# Editing a nanobody against a halobacterial output domain

The surface this nanobody covers combines the face of a helix with the exposed edge of a neighboring strand. It belongs to a halobacterial output domain-containing protein from Halobellus. All structures and binding effects described here come from computational prediction, and none has been measured.

Target sequence: MPISDDEWESGREWTDTERAVAEFLDAVAPRAYAVAELHQLFVDGGTVTVPESDESGLDVVRDEDAEQEFDSDTSRVDVAPMDVTERELRAAANGLRDAEYLDSKAIRTADGFVTHYRRCDCGMF

Starting nanobody: QLQLVESGGGLVQAGGSMRLSCAASRNLGISFMGWHRQAPGKQRELVAKISDYVIVYADSVKGRFTISRDNTKNTVYLQMNSLKVEDTAVYYCAATLGPTGETYWGQGTQVTVSS

Numbering is sequential along each chain, with no antibody scheme applied. At the start, the binder relies mostly on its second binding loop, CDR2. Binder I55, Y57 and framework residue D59 pair backbone to backbone with target D78, R76 and T74. Binder F32 and residues 51 to 54 meet the helix around target R19 and E23.

## 1. V56->A and Y57->P

With V56->A and Y57->P in CDR2, predicted affinity is far lower, and the starting design stays. V56 rested against target V77, and Y57 hydrogen-bonded to the backbone of target R76. The candidate cannot be placed reliably. Proline lacks an amide hydrogen and may disrupt the strand pairing, but neither edit is tested alone.

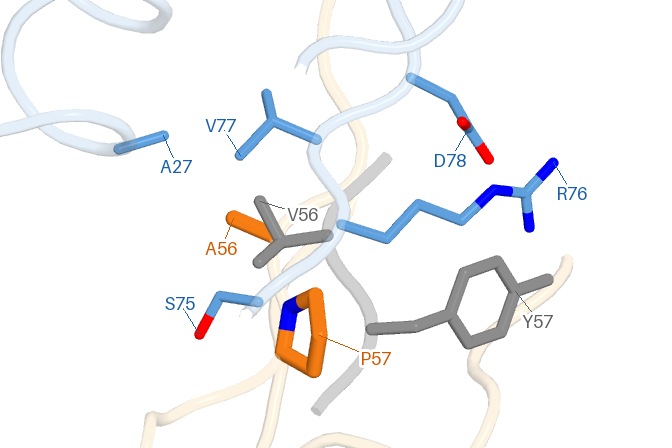
V56->A and Y57->P near target R76, V77 and D78, with old side chains gray, new ones orange and target residues blue. In every panel, a dashed line is a polar contact in that particular model; some don't hold up in repeat predictions, and the text doesn't count them.

## 2. V54->S

The CDR2 edit V54->S comes out far behind in the prediction and is dropped. Valine lay against target E23 and F24, whereas serine yields no trustworthy model of the complex. A small polar group is probably a poor substitute for nonpolar bulk beside that aromatic ring.

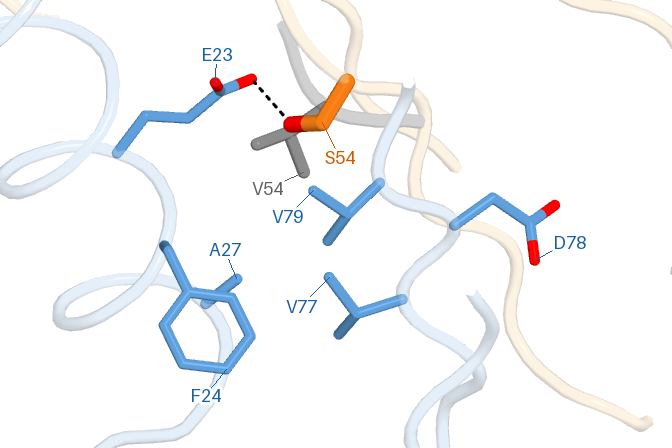
V54->S beside target E23, F24 and V79.

## 3. G101->N

G101->N, in CDR3, is computed to be favorable, making this candidate the best design so far. Glycine had no persistent partner, while asparagine grazes target D26 and R119. Its amide may suit these charged neighbors, although such light contact explains little.

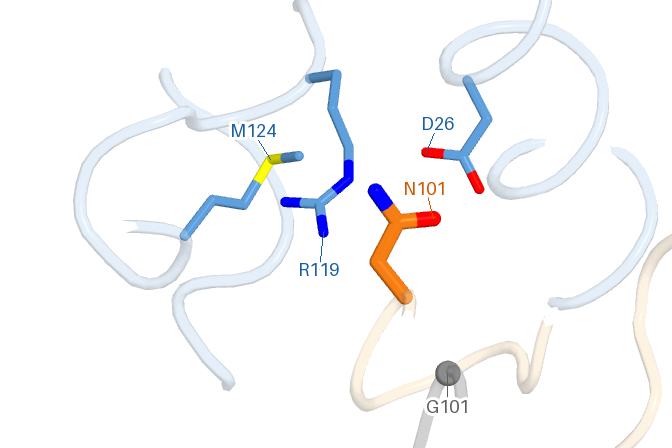
G101->N near target D26, R119 and M124.

## 4. P99->F

Predicted affinity is about the same with P99->F in CDR3, so proline stays. It only brushed target Y101 and R119, whereas phenylalanine lies against target W14, A22 and Y101. The contacts do not explain why fuller packing brings no clear gain.

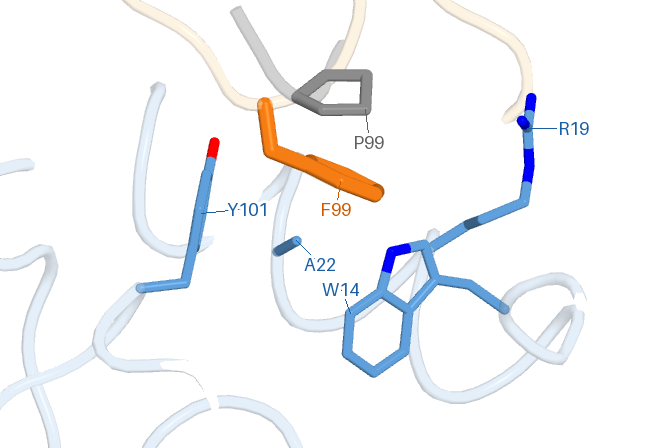
P99->F among target W14, R19, A22 and Y101.

## 5. Y57->R and E102->K

Together, Y57->R in CDR2 and E102->K in CDR3 come out ahead in the prediction, and both are carried forward. R57 keeps the backbone bond to target R76 and adds a salt bridge, a close pairing of opposite charges, with target D78. E102 had no regular partner, but K102 bridges to target D6. Binder R26 and L28 also engage target E7. Positive charge plausibly suits these acidic patches, though this candidate cannot divide the credit.

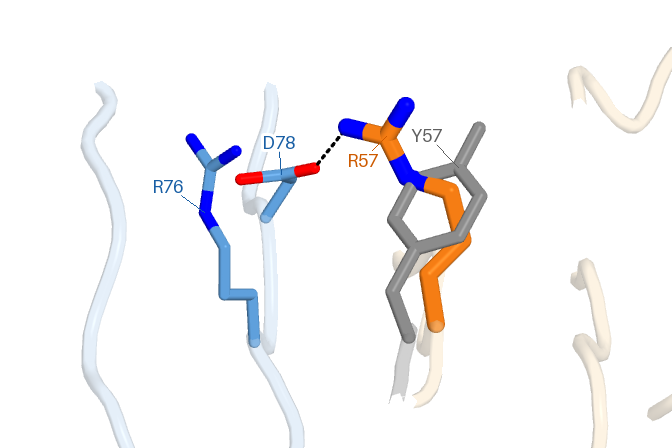
Y57->R beside target R76 and D78.

## 6. S51->K

S51->K in CDR2 is computed to be strongly unfavorable and is discarded. Serine sat against target E23 and hydrogen-bonded to it; with lysine, the binder's placement becomes uncertain. Lysine complements glutamate in charge, so the likelier problem is lack of room for its long side chain.

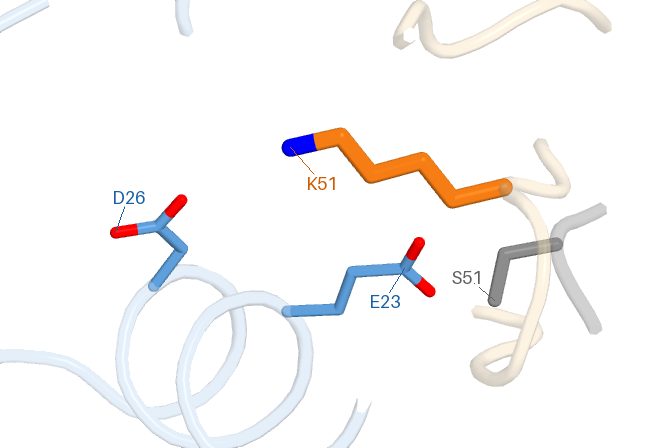
S51->K near target E23 and D26.

## 7. K102->R

The CDR3 edit K102->R comes out roughly level in the prediction, and lysine is retained. Arginine holds no lasting contact in place of lysine's salt bridge to target D6. Binder L97 and P99 also part from target D6 and W14, respectively. These losses cost little, suggesting that the bridge is dispensable.

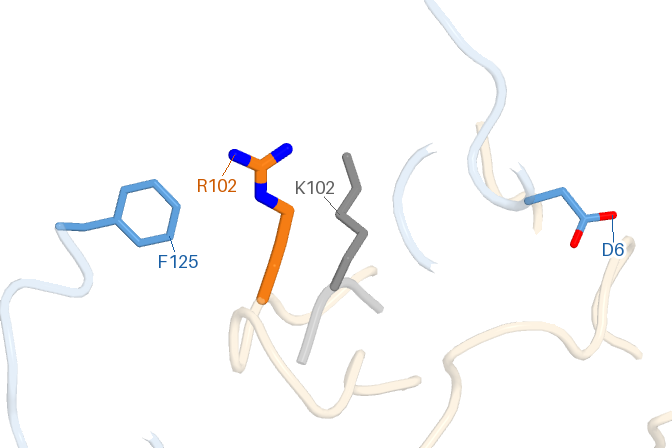
K102->R with target D6 and F125.

## 8. Y53->R and L97->V

Predicted affinity is lower with Y53->R in CDR2 and L97->V in CDR3, so neither is kept. Tyrosine lay across target D16, R19 and A20. Arginine instead bonds to the backbone of target A80 and P81 and leans on M82. V97 loses leucine's contact with target D6, the binder shifts, and its R26 and L28 leave target E7. Either edit could contribute.

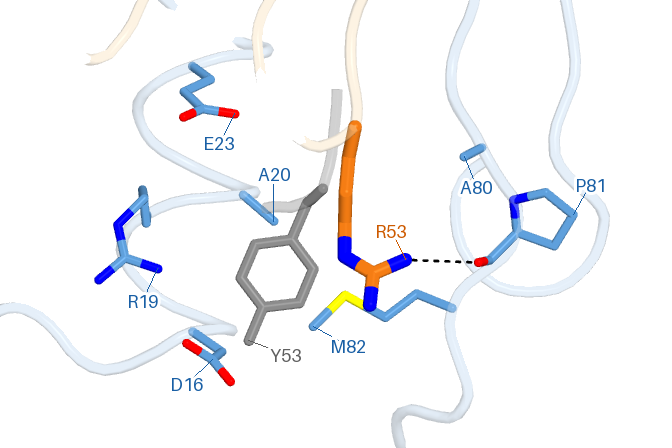
Y53->R with target D16, R19, A20, A80, P81 and M82.

## 9. R57->D

R57->D in CDR2 comes out behind in the prediction, and arginine stays. Aspartate preserves the backbone bond to target R76 and even forms a salt bridge with that residue. However, it places negative charge beside target D78, arginine's former partner. Turning that attraction into repulsion appears to outweigh the new bridge.

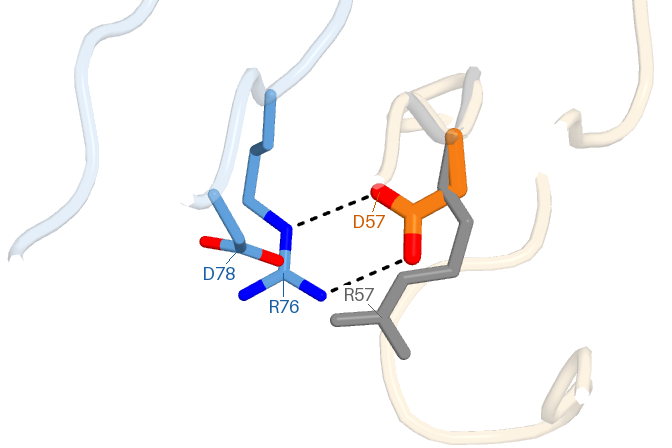
R57->D beside target R76 and D78.

## 10. R26->K and Y53->G

Combining R26->K in CDR1 with Y53->G in CDR2 is computed to be highly unfavorable, and both are dropped. R26 contacted target P2 and I3 and bridged to E7, while Y53 covered part of the target helix. No dependable bound arrangement emerges. Glycine removes the ring and loosens the backbone, a plausible cause, though the lysine may matter too.

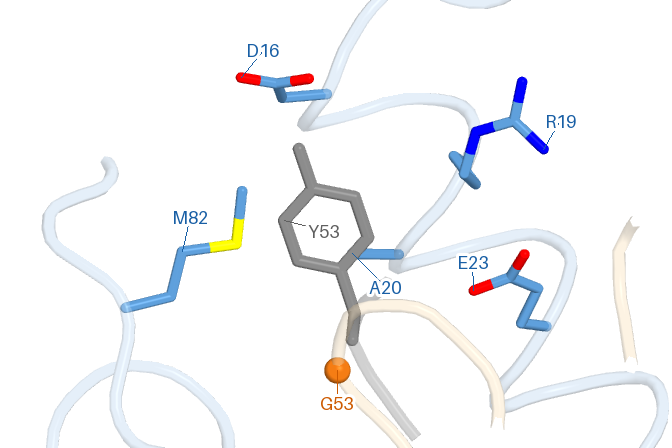
Y53->G near target D16, R19 and A20.

## 11. P99->F

When P99->F is made in the design carrying R57 and K102, predicted affinity is higher, and this candidate becomes the best design so far. Here the CDR3 proline contacted target S10, R12 and W14. Phenylalanine settles among target W14, R19, A22, L96 and Y101, a largely nonpolar patch suited to an aromatic ring.

Binder Y53 and N101 gain hydrogen bonds to target D16 and R119, respectively. Binder D52 escapes the like charge of target E23, while K102 loses its salt bridge. Since the same edit was neutral in candidate 4, its value seems to depend on the surrounding sequence.

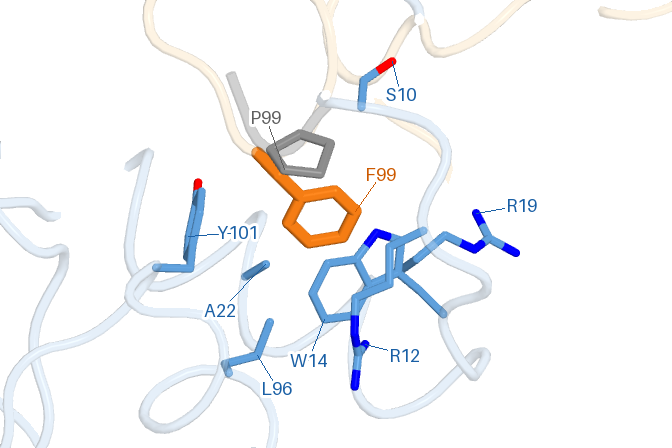
P99->F among target W14, R19, A22, L96 and Y101.

## 12. Y53->K

On its own, the CDR2 edit Y53->K is computed to be unfavorable, so tyrosine remains. Lysine touches target A20 and makes a backbone bond with A80, but gives up tyrosine's hydrogen bond to D16 and most of its packing. Binder D52 also loses its bridge to target R19. A broad ring seems to fit this helix better than a flexible positive chain, consistent with candidate 8.

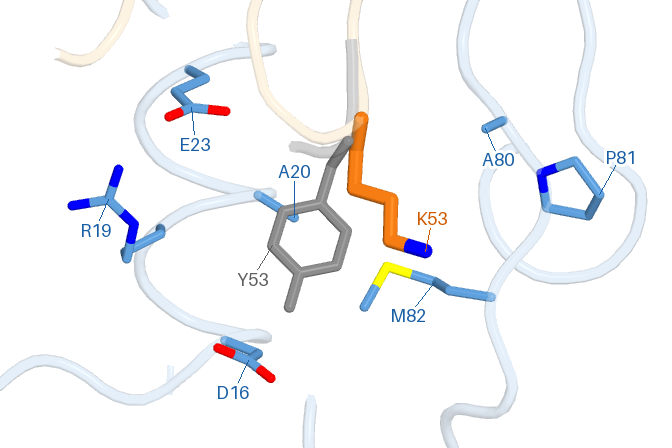
Y53->K near target D16, R19, A20 and A80.

## 13. K49->G and K102->S

The candidate with K49->G in CDR2 and K102->S in CDR3 comes out far behind in the prediction and is set aside. Position 49 trades a faint contact with target D26 for one with F125, and position 102 lets go of target D6. The binder shifts, losing further contacts with target D6 and E7. The local changes alone do not explain so large a drop; glycine might destabilize the base of CDR2.

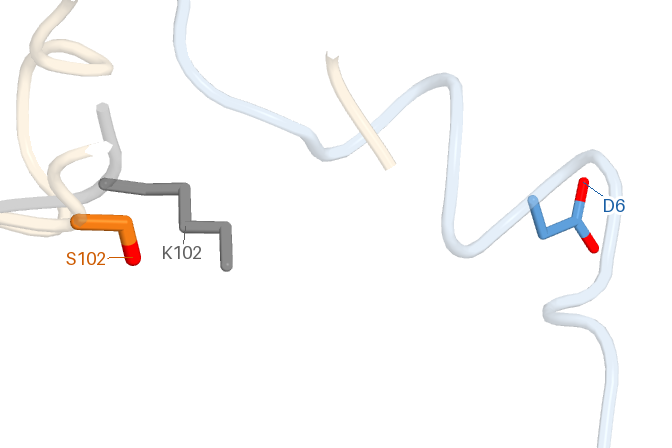
K102->S near target D6.

## 14. L28->R

L28->R in CDR1 leaves predicted affinity essentially unchanged and is not adopted. Leucine rested on target I3 and E7, while arginine finds no stable partner, and binder L97 loses touch with E7. This packing apparently contributes little.

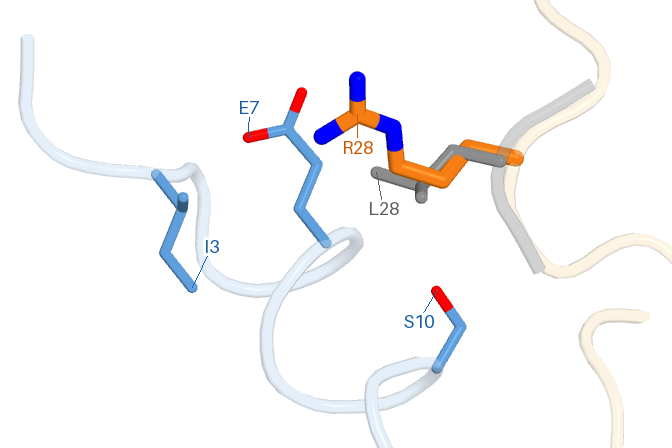
L28->R near target I3, E7 and S10.

## 15. R57->Y and N101->G

Restoring starting residues with R57->Y in CDR2 and N101->G in CDR3 gives lower predicted affinity, so the best design so far stands. The backbone bond to target R76 survives, but the salt bridge to D78 and hydrogen bond to R119 disappear. Binder Y53 also loses its bond to target D16. This supports keeping R57 and N101 without separating their contributions.

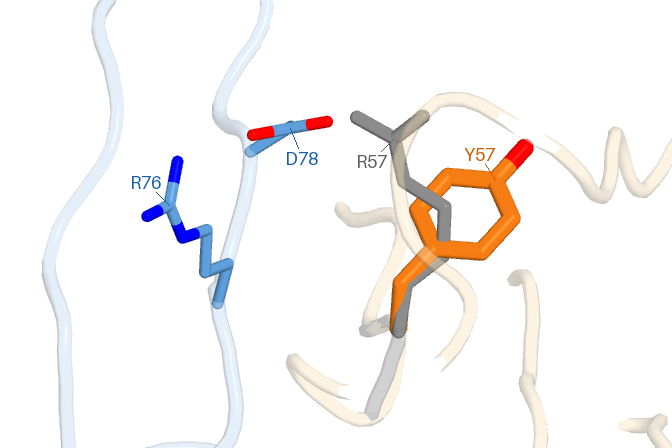
R57->Y beside target R76 and D78.

## 16. I55->K

I55->K in CDR2 is computed to be about neutral, and isoleucine stays. Both residues make the same backbone hydrogen bond with target D78. Because the contact runs through the main chain, the side chain probably has some freedom.

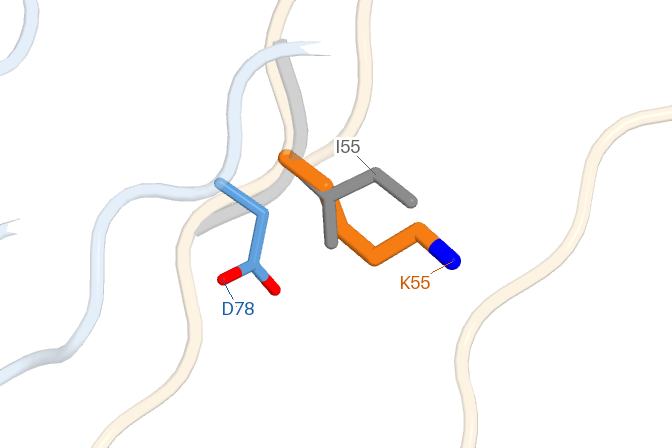
I55->K beside target D78.

## 17. F99->L and T100->N

The CDR3 pair F99->L and T100->N comes out behind in the prediction and is not kept. Leucine still meets target W14, L96 and Y101 but misses R19 and A22. N100 loses threonine's glancing contacts with target D6, S10 and R119, and other contacts with D6 and E7 fall away. Leucine may fill the patch less completely, though its effect is not isolated.

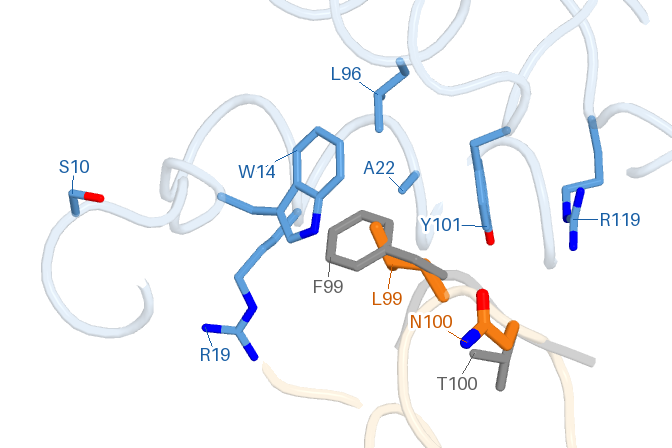
F99->L and T100->N with target W14, R19, A22, L96, Y101 and R119.

## The resulting design and what the target wants

The overall best is candidate 11, carrying Y57->R, P99->F, G101->N and E102->K. Its predicted affinity is far higher than the starting design's, with moderate confidence in the modelled interface.

Final nanobody: QLQLVESGGGLVQAGGSMRLSCAASRNLGISFMGWHRQAPGKQRELVAKISDYVIVRADSVKGRFTISRDNTKNTVYLQMNSLKVEDTAVYYCAATLGFTNKTYWGQGTQVTVSS

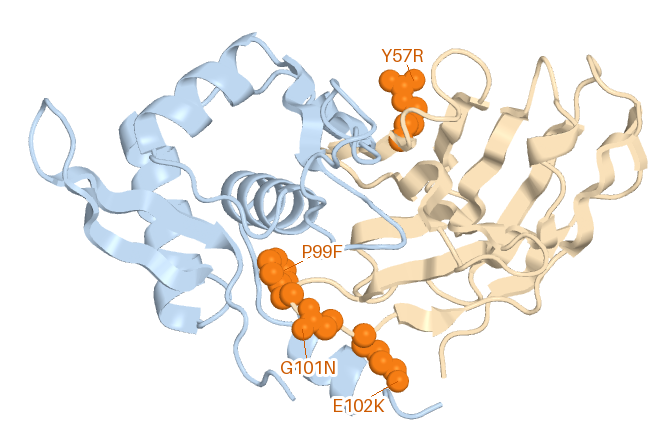
The whole final complex, with the target pale blue, the binder pale orange and side chains that differ from the start as orange spheres.

The predictions favor a binder anchored through CDR2. Against the target helix, they prefer a small hydrogen-bonding serine at binder position 51, a tyrosine ring at 53 and a nonpolar valine at 54, with D52 bridging to target R19. Along the target strand, they favor intact backbone pairing through binder positions 55, 57 and 59, with arginine at 57 facing target D78.

In CDR3, the favored combination places phenylalanine at 99 against target W14, L96 and Y101, and a polar asparagine at binder position 101 near target R119. Binder positions 28, 55 and 102 look more forgiving, at least toward the positive residues tried singly.

The predictions argue against a long side chain at 51, removing the ring at 53, a small polar residue at 54 and negative charge at 57. Proline at 57 and glycine at 49 also warrant caution, although each appears only alongside another edit.